# Mutational analysis of a minibinder against methylmalonyl-CoA mutase

The target was a bacterial methylmalonyl-CoA mutase, a vitamin B12-dependent enzyme, of which the sequence below may represent a single domain.

Target sequence: MSLEGKRILIAKPGLDGHDVGAKVIALALRDAGADVIYTGLRKSPDYIARVAVDEDVDAVGLSMLSGSHNEIVSETLLQLKELDASDIKIFVGGTIPKDDHAGLIAAGVSGIYTSDMAITDVLKEIELELRNA

The site centred on the target's helical stretches Val20–Ala32 and Ile119–Lys124, bordered by Met1, Tyr38 and the loop residues His18, Asp19 and Ser115–Ala118. It combined aliphatic side chains, such as Val24, Leu27 and Ile119, with charged ones, such as Lys23 and Asp31. The binder was an 87-residue helical miniprotein.

Starting binder sequence: SDETINKVLKVLFSDDVTEESFDEAIDALVKEKGLKSEEEVIKYISKSFKELGNEKMTEEYLKILFDLRNSGQWEKLSDALDEKLNQ

Computed backbone of the complex, before any changes:
């Protein structure tokens, strides 16, 4: 598996302070060859979109708890569209209710990775999605 | 491939891994696989990442978890990962 030549932003928007998994994903993507930017905790969608565009990333990974996840994703997609950057792929991870998956995909999310997936499968699916870009 | 290792991977790589969930995951793996040492545990888990090219990162992460658990400094986990990300 190789992510050489890919640039990926990992972010934890909202109020979730649990960040170990997001940091480990960021490290794993970097070991796979990606240039990884980790923005830290509690960044707003407009900040995330600005960094994604300014850094010319291929993808943004949003690590979230349920609750505000639909609003955060919608706003991030809107901010990217406002910046003429809808080609940047959005991945969503964390505790995302299964009933919301279809709506998120329809809104433009490229992949949804929940806590019931092994990290090894998550990494494989991210590589596959970015390879086909 | 096997259900026990998949459960361990989900626990150890979650955002909210705790001393308690770490202990439970490690104990279950050790008991099922007959592992005899921390080194054997680290090697066994890290093999799941070999095809992905993440074996080294996984070994480093597991060493951090064990070091912090053994020293009673679990609260430093997030900061320890920040140090790795800033390299």

All structures and outcomes were computational predictions, untested by experiment. Each mutant was built on, and compared with, the best design up to that point, termed the current lead. Mutations always refer to the binder.

## 1. Asn54→Ala

Asn54, in binder helix 4, lay against target Ala28 and hydrogen-bonded to its backbone. Predicted binding was improved with alanine, and the mutant became the current lead.

Ala54 kept the Ala28 contact without the hydrogen bond, while the backbone of binder Lys56 gained a bond to target Asp31. A small, helix-favoring side chain may have let helix 4 sit more comfortably against the target.

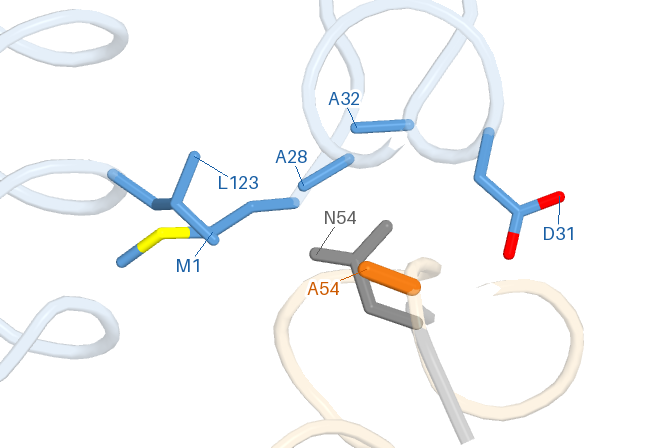
Asn54→Ala near target Ala28, Asp31 and Ala32, with the old side chain in gray, the new one in orange and target residues in blue. Only one of the repeated predictions is pictured each time, with dashes for its possible hydrogen bonds; the discussion ignores those that don't recur across predictions.

## 2. Phe49→Met/Leu52→Val

Both positions lay in helix 3. Phe49 touched target Ile119, Thr120 and Leu123, and Leu52 touched Met1, Thr120, Leu123 and Lys124. The double mutant outperformed the current lead in silico and replaced it.

Met49 contacted only Ile119, whereas Val52 retained all of leucine's partners. Binder Glu51 gained a salt bridge to target Lys124 but lost a backbone bond to Met1. Less bulk may have suited this hydrophobic patch, although this mutant alone could not apportion the credit.

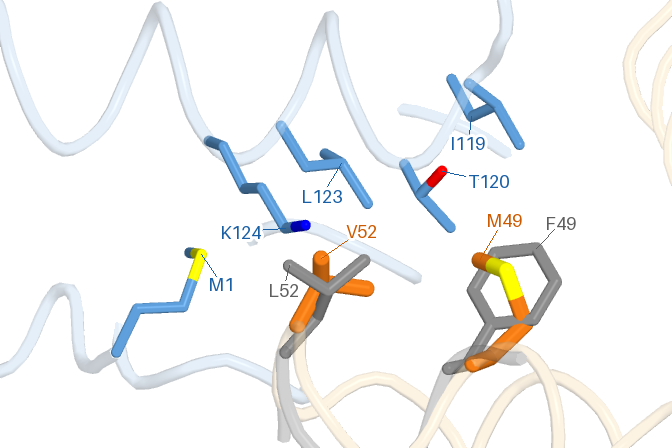
Phe49→Met/Leu52→Val beside target Met1, Ile119, Thr120, Leu123 and Lys124.

## 3. Ile26→Val

Ile26, in helix 2, had no persistent contact with the target. Shortening it left predicted binding essentially unchanged, and the mutation was not kept.

Val26 also stayed clear of the target. A backbone hydrogen bond between binder Ser14 and target Gly21 disappeared, apparently at little cost.

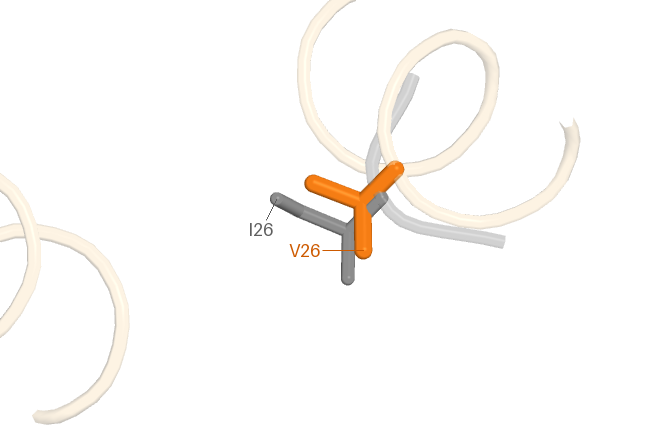
Ile26→Val, with no target residue near enough to be drawn.

## 4. Leu9→Gln/Glu75→Gly

Leu9, in helix 1, rested against target Ile119, while Glu75, in helix 5, lay outside the interface. Computed binding went down, so the current lead stood.

Gln9 still reached Ile119, and Gly75 made no lasting target contact. A polar amide is a poor partner for isoleucine, and glycine tends to destabilize helices, so either mutation could have been responsible.

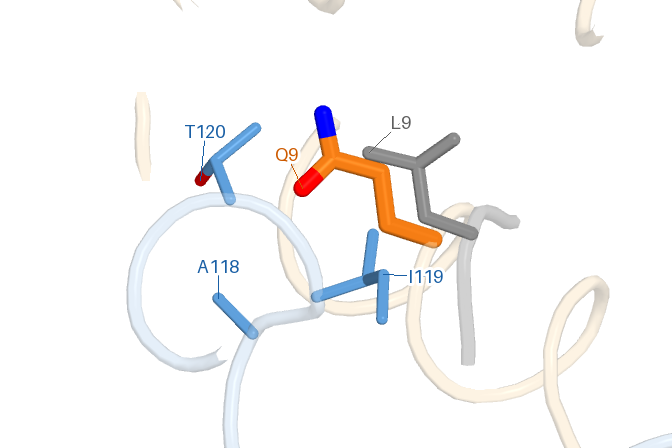
Leu9→Gln beside target Ala118, Ile119 and Thr120.

## 5. Thr4→Ile

Thr4, early in helix 1, did not engage the target. The mutant performed about as well as the current lead in silico and was set aside.

Ile4 formed no target contact either, so its extra hydrophobic surface presumably had nothing to pair with across the interface.

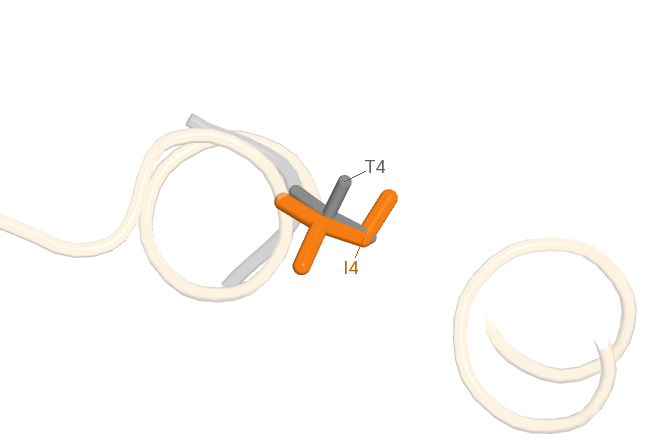
Thr4→Ile, with no target residue within drawing range.

## 6. Glu55→Lys/Leu77→Phe

Glu55, in helix 4, only grazed target Asp31, and Leu77, in helix 5, leaned on Val20. Predicted binding was sharply reduced, and both mutations were discarded.

Despite its complementary charge, Lys55 remained marginal to Asp31. Phe77 still met Val20, but hydrogen bonds from binder Ser78 to target Asp19 and from the Lys84 backbone to Arg30 were lost, as was the Ser14–Gly21 bond. The larger ring may have displaced helix 5, though the charge reversal could not be ruled out as the cause.

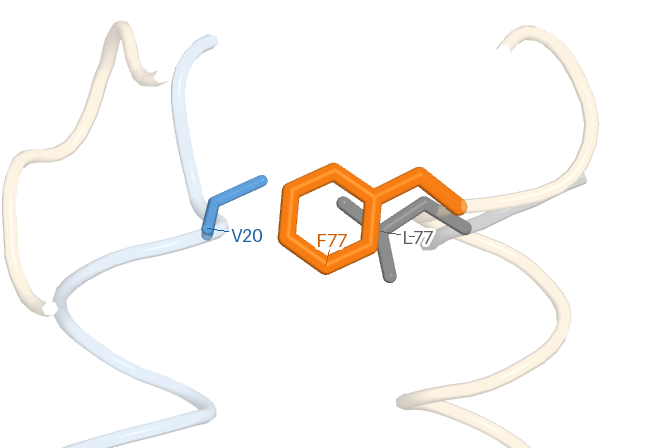
Leu77→Phe next to target Val20.

## 7. Tyr61→Asn

Tyr61 projected from helix 4 onto target Val24. With asparagine, computed binding fell steeply, and tyrosine was retained.

Asn61 hardly reached Val24. A short, polar side chain probably could not replace the broad ring covering this hydrophobic residue.

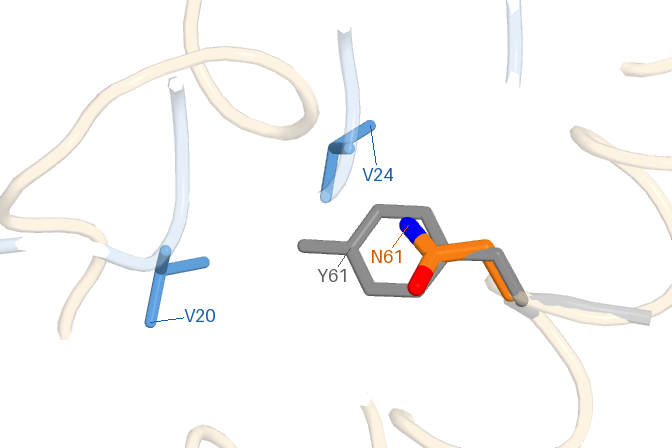
Tyr61→Asn near target Val20 and Val24.

## 8. Gly53→Val

Gly53, in the loop between helices 3 and 4, formed a backbone-to-backbone hydrogen bond with target Ala32. The mutant underperformed in silico by a wide margin and was dropped.

Val53 touched target Asp31 and Ala32, but the hydrogen bond was gone. Binder Leu9 and Met49 lost contact with target Ile119, and binder Glu60 came close to the like-charged Asp31. The turn likely needed a backbone conformation that glycine adopts easily and β-branched valine does not.

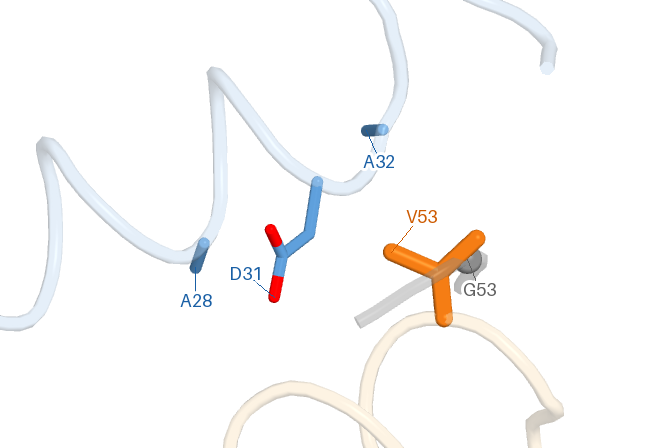
Gly53→Val beside target Ala28, Asp31 and Ala32.

## 9. Thr58→Ala

Thr58, in helix 4, made no sustained target contact. Its replacement was expected to enhance affinity, and this mutant took over as the current lead.

Ala58 did not touch the target either. Elsewhere, binder Leu9 gained contacts with target Ala118 and Thr120, and Asp15 bonded to the Val20 backbone, while Met57 and Leu81 lost contact with Val24 and the Ser14–Gly21 bond lapsed. The benefit was probably indirect, perhaps reflecting alanine's higher helix propensity or a shift in the binder's own packing.

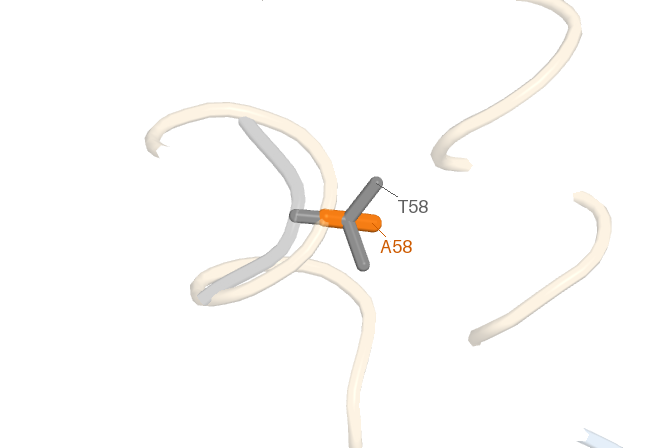
Thr58→Ala, with no target residue close enough to appear.

## 10. Tyr61→Val

In the current lead, Tyr61 still covered target Val24. Valine was expected to reduce affinity and was not adopted.

Val61 only brushed target Val24 and Leu27. Together with the asparagine mutant, this suggested that the position needed reach, and that hydrophobicity in a short side chain was insufficient.

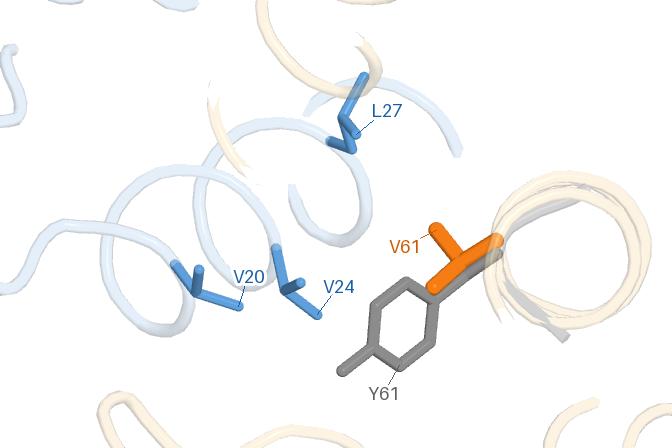
Tyr61→Val near target Val20, Val24 and Leu27.

## 11. Val52→Leu

Val52 sat among target Met1, Thr120, Leu123 and Lys124. Restoring the original leucine greatly reduced predicted binding, so valine stayed.

Leu52 kept these partners except Met1, and binder Leu9 lost its contacts with target Ala118, Ile119 and Thr120. The longer side chain may have altered how the binder sat on this helix. The reversion showed that valine mattered in this background, but left the contribution of Met49 unresolved.

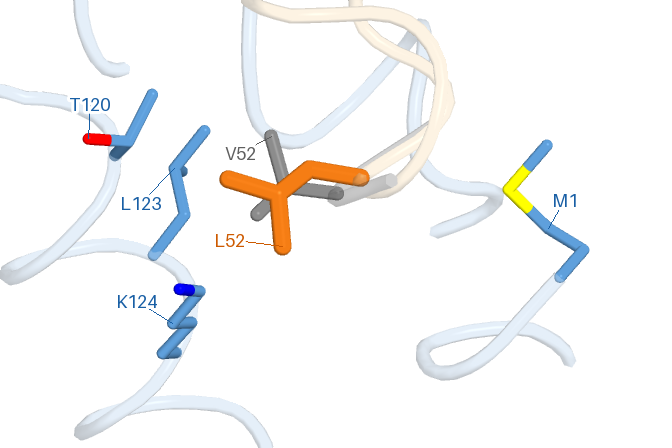
Val52→Leu among target Met1, Thr120, Leu123 and Lys124.

## 12. Asp15→Ser

Asp15, in the loop after helix 1, touched target His18 and Gly21 and hydrogen-bonded to the backbone of Val20 and Gly21. Computed binding hardly moved with serine, and the current lead was kept.

Ser15 only skimmed Val20 and Gly21, and binder Leu9 lost contact with target Ala118 and Ile119. The aspartate's bonds may have contributed little net benefit, since burying a carboxylate carries a desolvation cost.

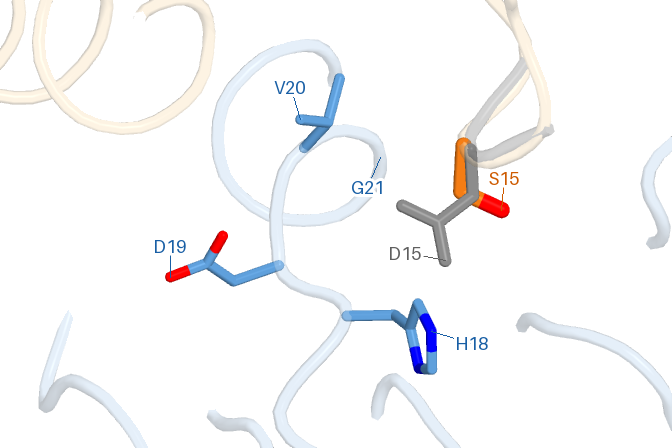
Asp15→Ser beside target His18, Asp19, Val20 and Gly21.

## 13. Leu9→Phe/Met57→Glu

Leu9 contacted target Ala118, Ile119 and Thr120. Met57, in helix 4, lay across Leu27, Ala28 and Asp31, with a backbone hydrogen bond to Asp31. The mutant severely underperformed in silico and was rejected.

The complex could not be modelled reliably, so no new contacts were assigned. Glu57 would have put a negative charge beside Asp31 and a nonpolar surface, and Phe9 might have been too bulky, but their effects were not separated.

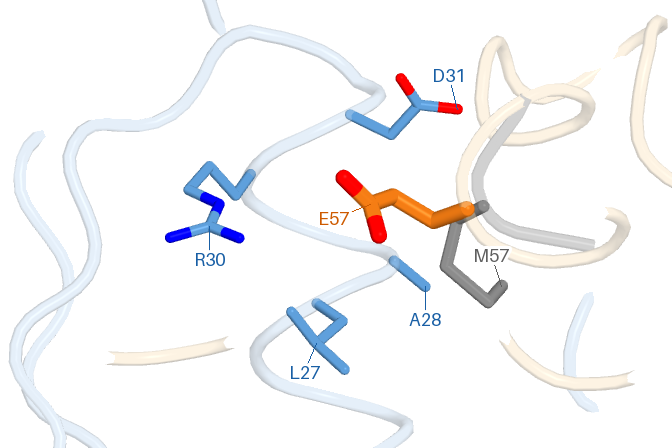
Met57→Glu with target Leu27, Ala28, Arg30 and Asp31.

## 14. Lys84→Leu

Lys84, near the end of helix 5, touched target Leu27. Predicted binding was much the same with leucine, which was not carried forward.

Leu84 maintained that contact, and its backbone hydrogen-bonded to target Arg30. Lysine's aliphatic stem had probably already supplied adequate nonpolar surface.

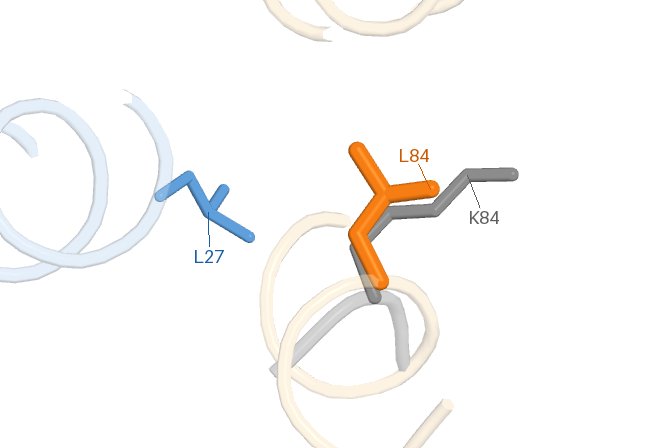
Lys84→Leu next to target Leu27.

## 15. Asp16→Glu

The loop residue Asp16 made only glancing contact with target Ser115. Lengthening it had no appreciable effect on computed binding, and aspartate remained.

Glu16 came marginally within reach of target Thr95 as well as Ser115. The same charge at a peripheral position apparently changed little.

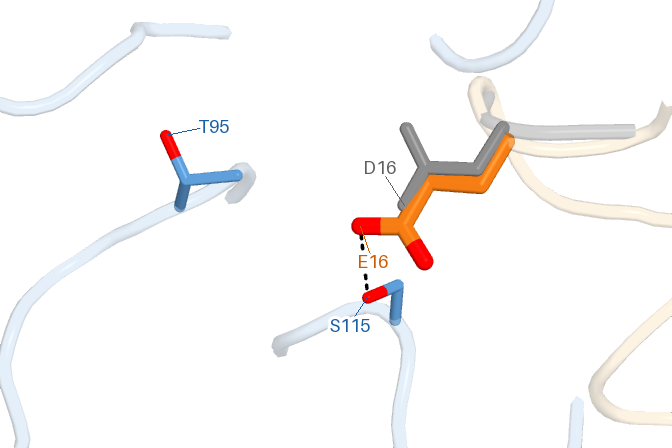
Asp16→Glu near target Thr95 and Ser115.

## 16. Ile64→Met

Ile64, in helix 4, had no stable contact with the target. Predicted binding was reduced with methionine, and the mutation was abandoned.

Met64 likewise stayed off the target. Binder Leu9 lost contact with target Ala118 and Ile119, but it had done so without penalty in Asp15→Ser, so the contacts did not explain the result. Disturbed packing within the binder was one possibility.

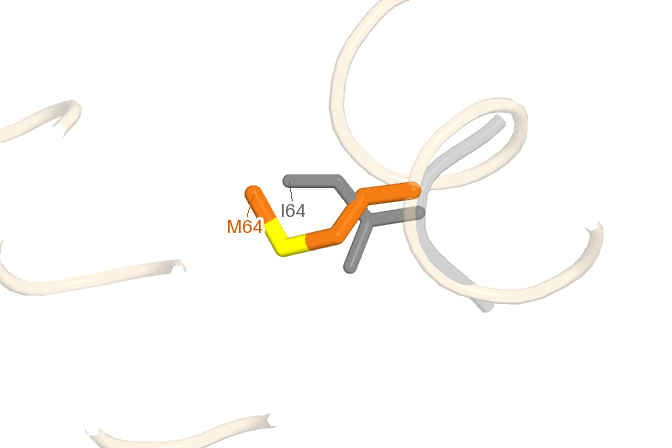
Ile64→Met, with no target residue near enough to be shown.

## 17. Phe13→Leu

Phe13, in helix 1, bridged target Val24 and Ile119. The mutant was on a par with the current lead in silico and did not replace it.

Leu13 kept Ile119 and exchanged Val24 for Ile25 and Val122, while binder Asp15 gained a salt bridge to target Lys12 and lost its bond to Val20. This hydrophobic groove seemed to accept either an aromatic or an aliphatic side chain.

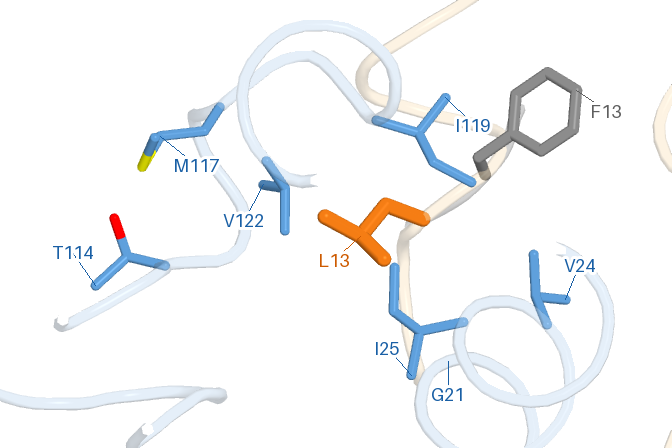
Phe13→Leu among target residues including Val24, Ile25, Ile119 and Val122.

## Final design and preferences of the site

The best design was mutant 9, carrying Phe49→Met/Leu52→Val/Asn54→Ala/Thr58→Ala. Its predicted binding was greatly improved over the starting design, and its interface was modelled with confidence.

Final binder sequence: SDETINKVLKVLFSDDVTEESFDEAIDALVKEKGLKSEEEVIKYISKSMKEVGAEKMAEEYLKILFDLRNSGQWEKLSDALDEKLNQ

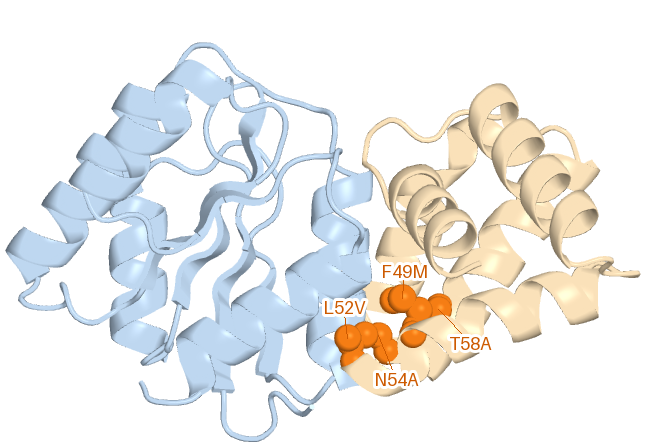
The final complex, with the target in pale blue, the binder in pale orange and side chains differing from the start as orange spheres.

The predictions favored closely fitting nonpolar side chains against the target helices. Around target Ile119–Lys124, the interface rested on binder Leu9, Met49, a compact valine at 52 and either phenylalanine or leucine at 13. Along target Val20–Ala32, it rested on a large side chain at 61, methionine at 57, small alanine at 54 and glycine at 53 for the backbone bond to Ala32. Alanine was also preferred at 58, outside the contact surface.

Helix 5 supplied Leu77, Leu81 and Leu85 against target Val20, Lys23 and Leu27. Modelled polar links included binder Ser78 to target Asp19 and Lys23, and the salt bridges from binder Asp82 to Lys23 and Glu51 to Lys124, although these residues were never mutated. Binder positions 4, 15, 16, 26 and 84 tolerated the substitutions tried.

The predictions argued against short side chains at 61, valine at 53, leucine at 52 and methionine at 64. More tentatively, because the mutations came in pairs, they disfavored aromatic bulk at 9 or 77, a polar residue at 9, glycine within helix 5, lysine at 55 and an acidic residue at 57 facing target Asp31.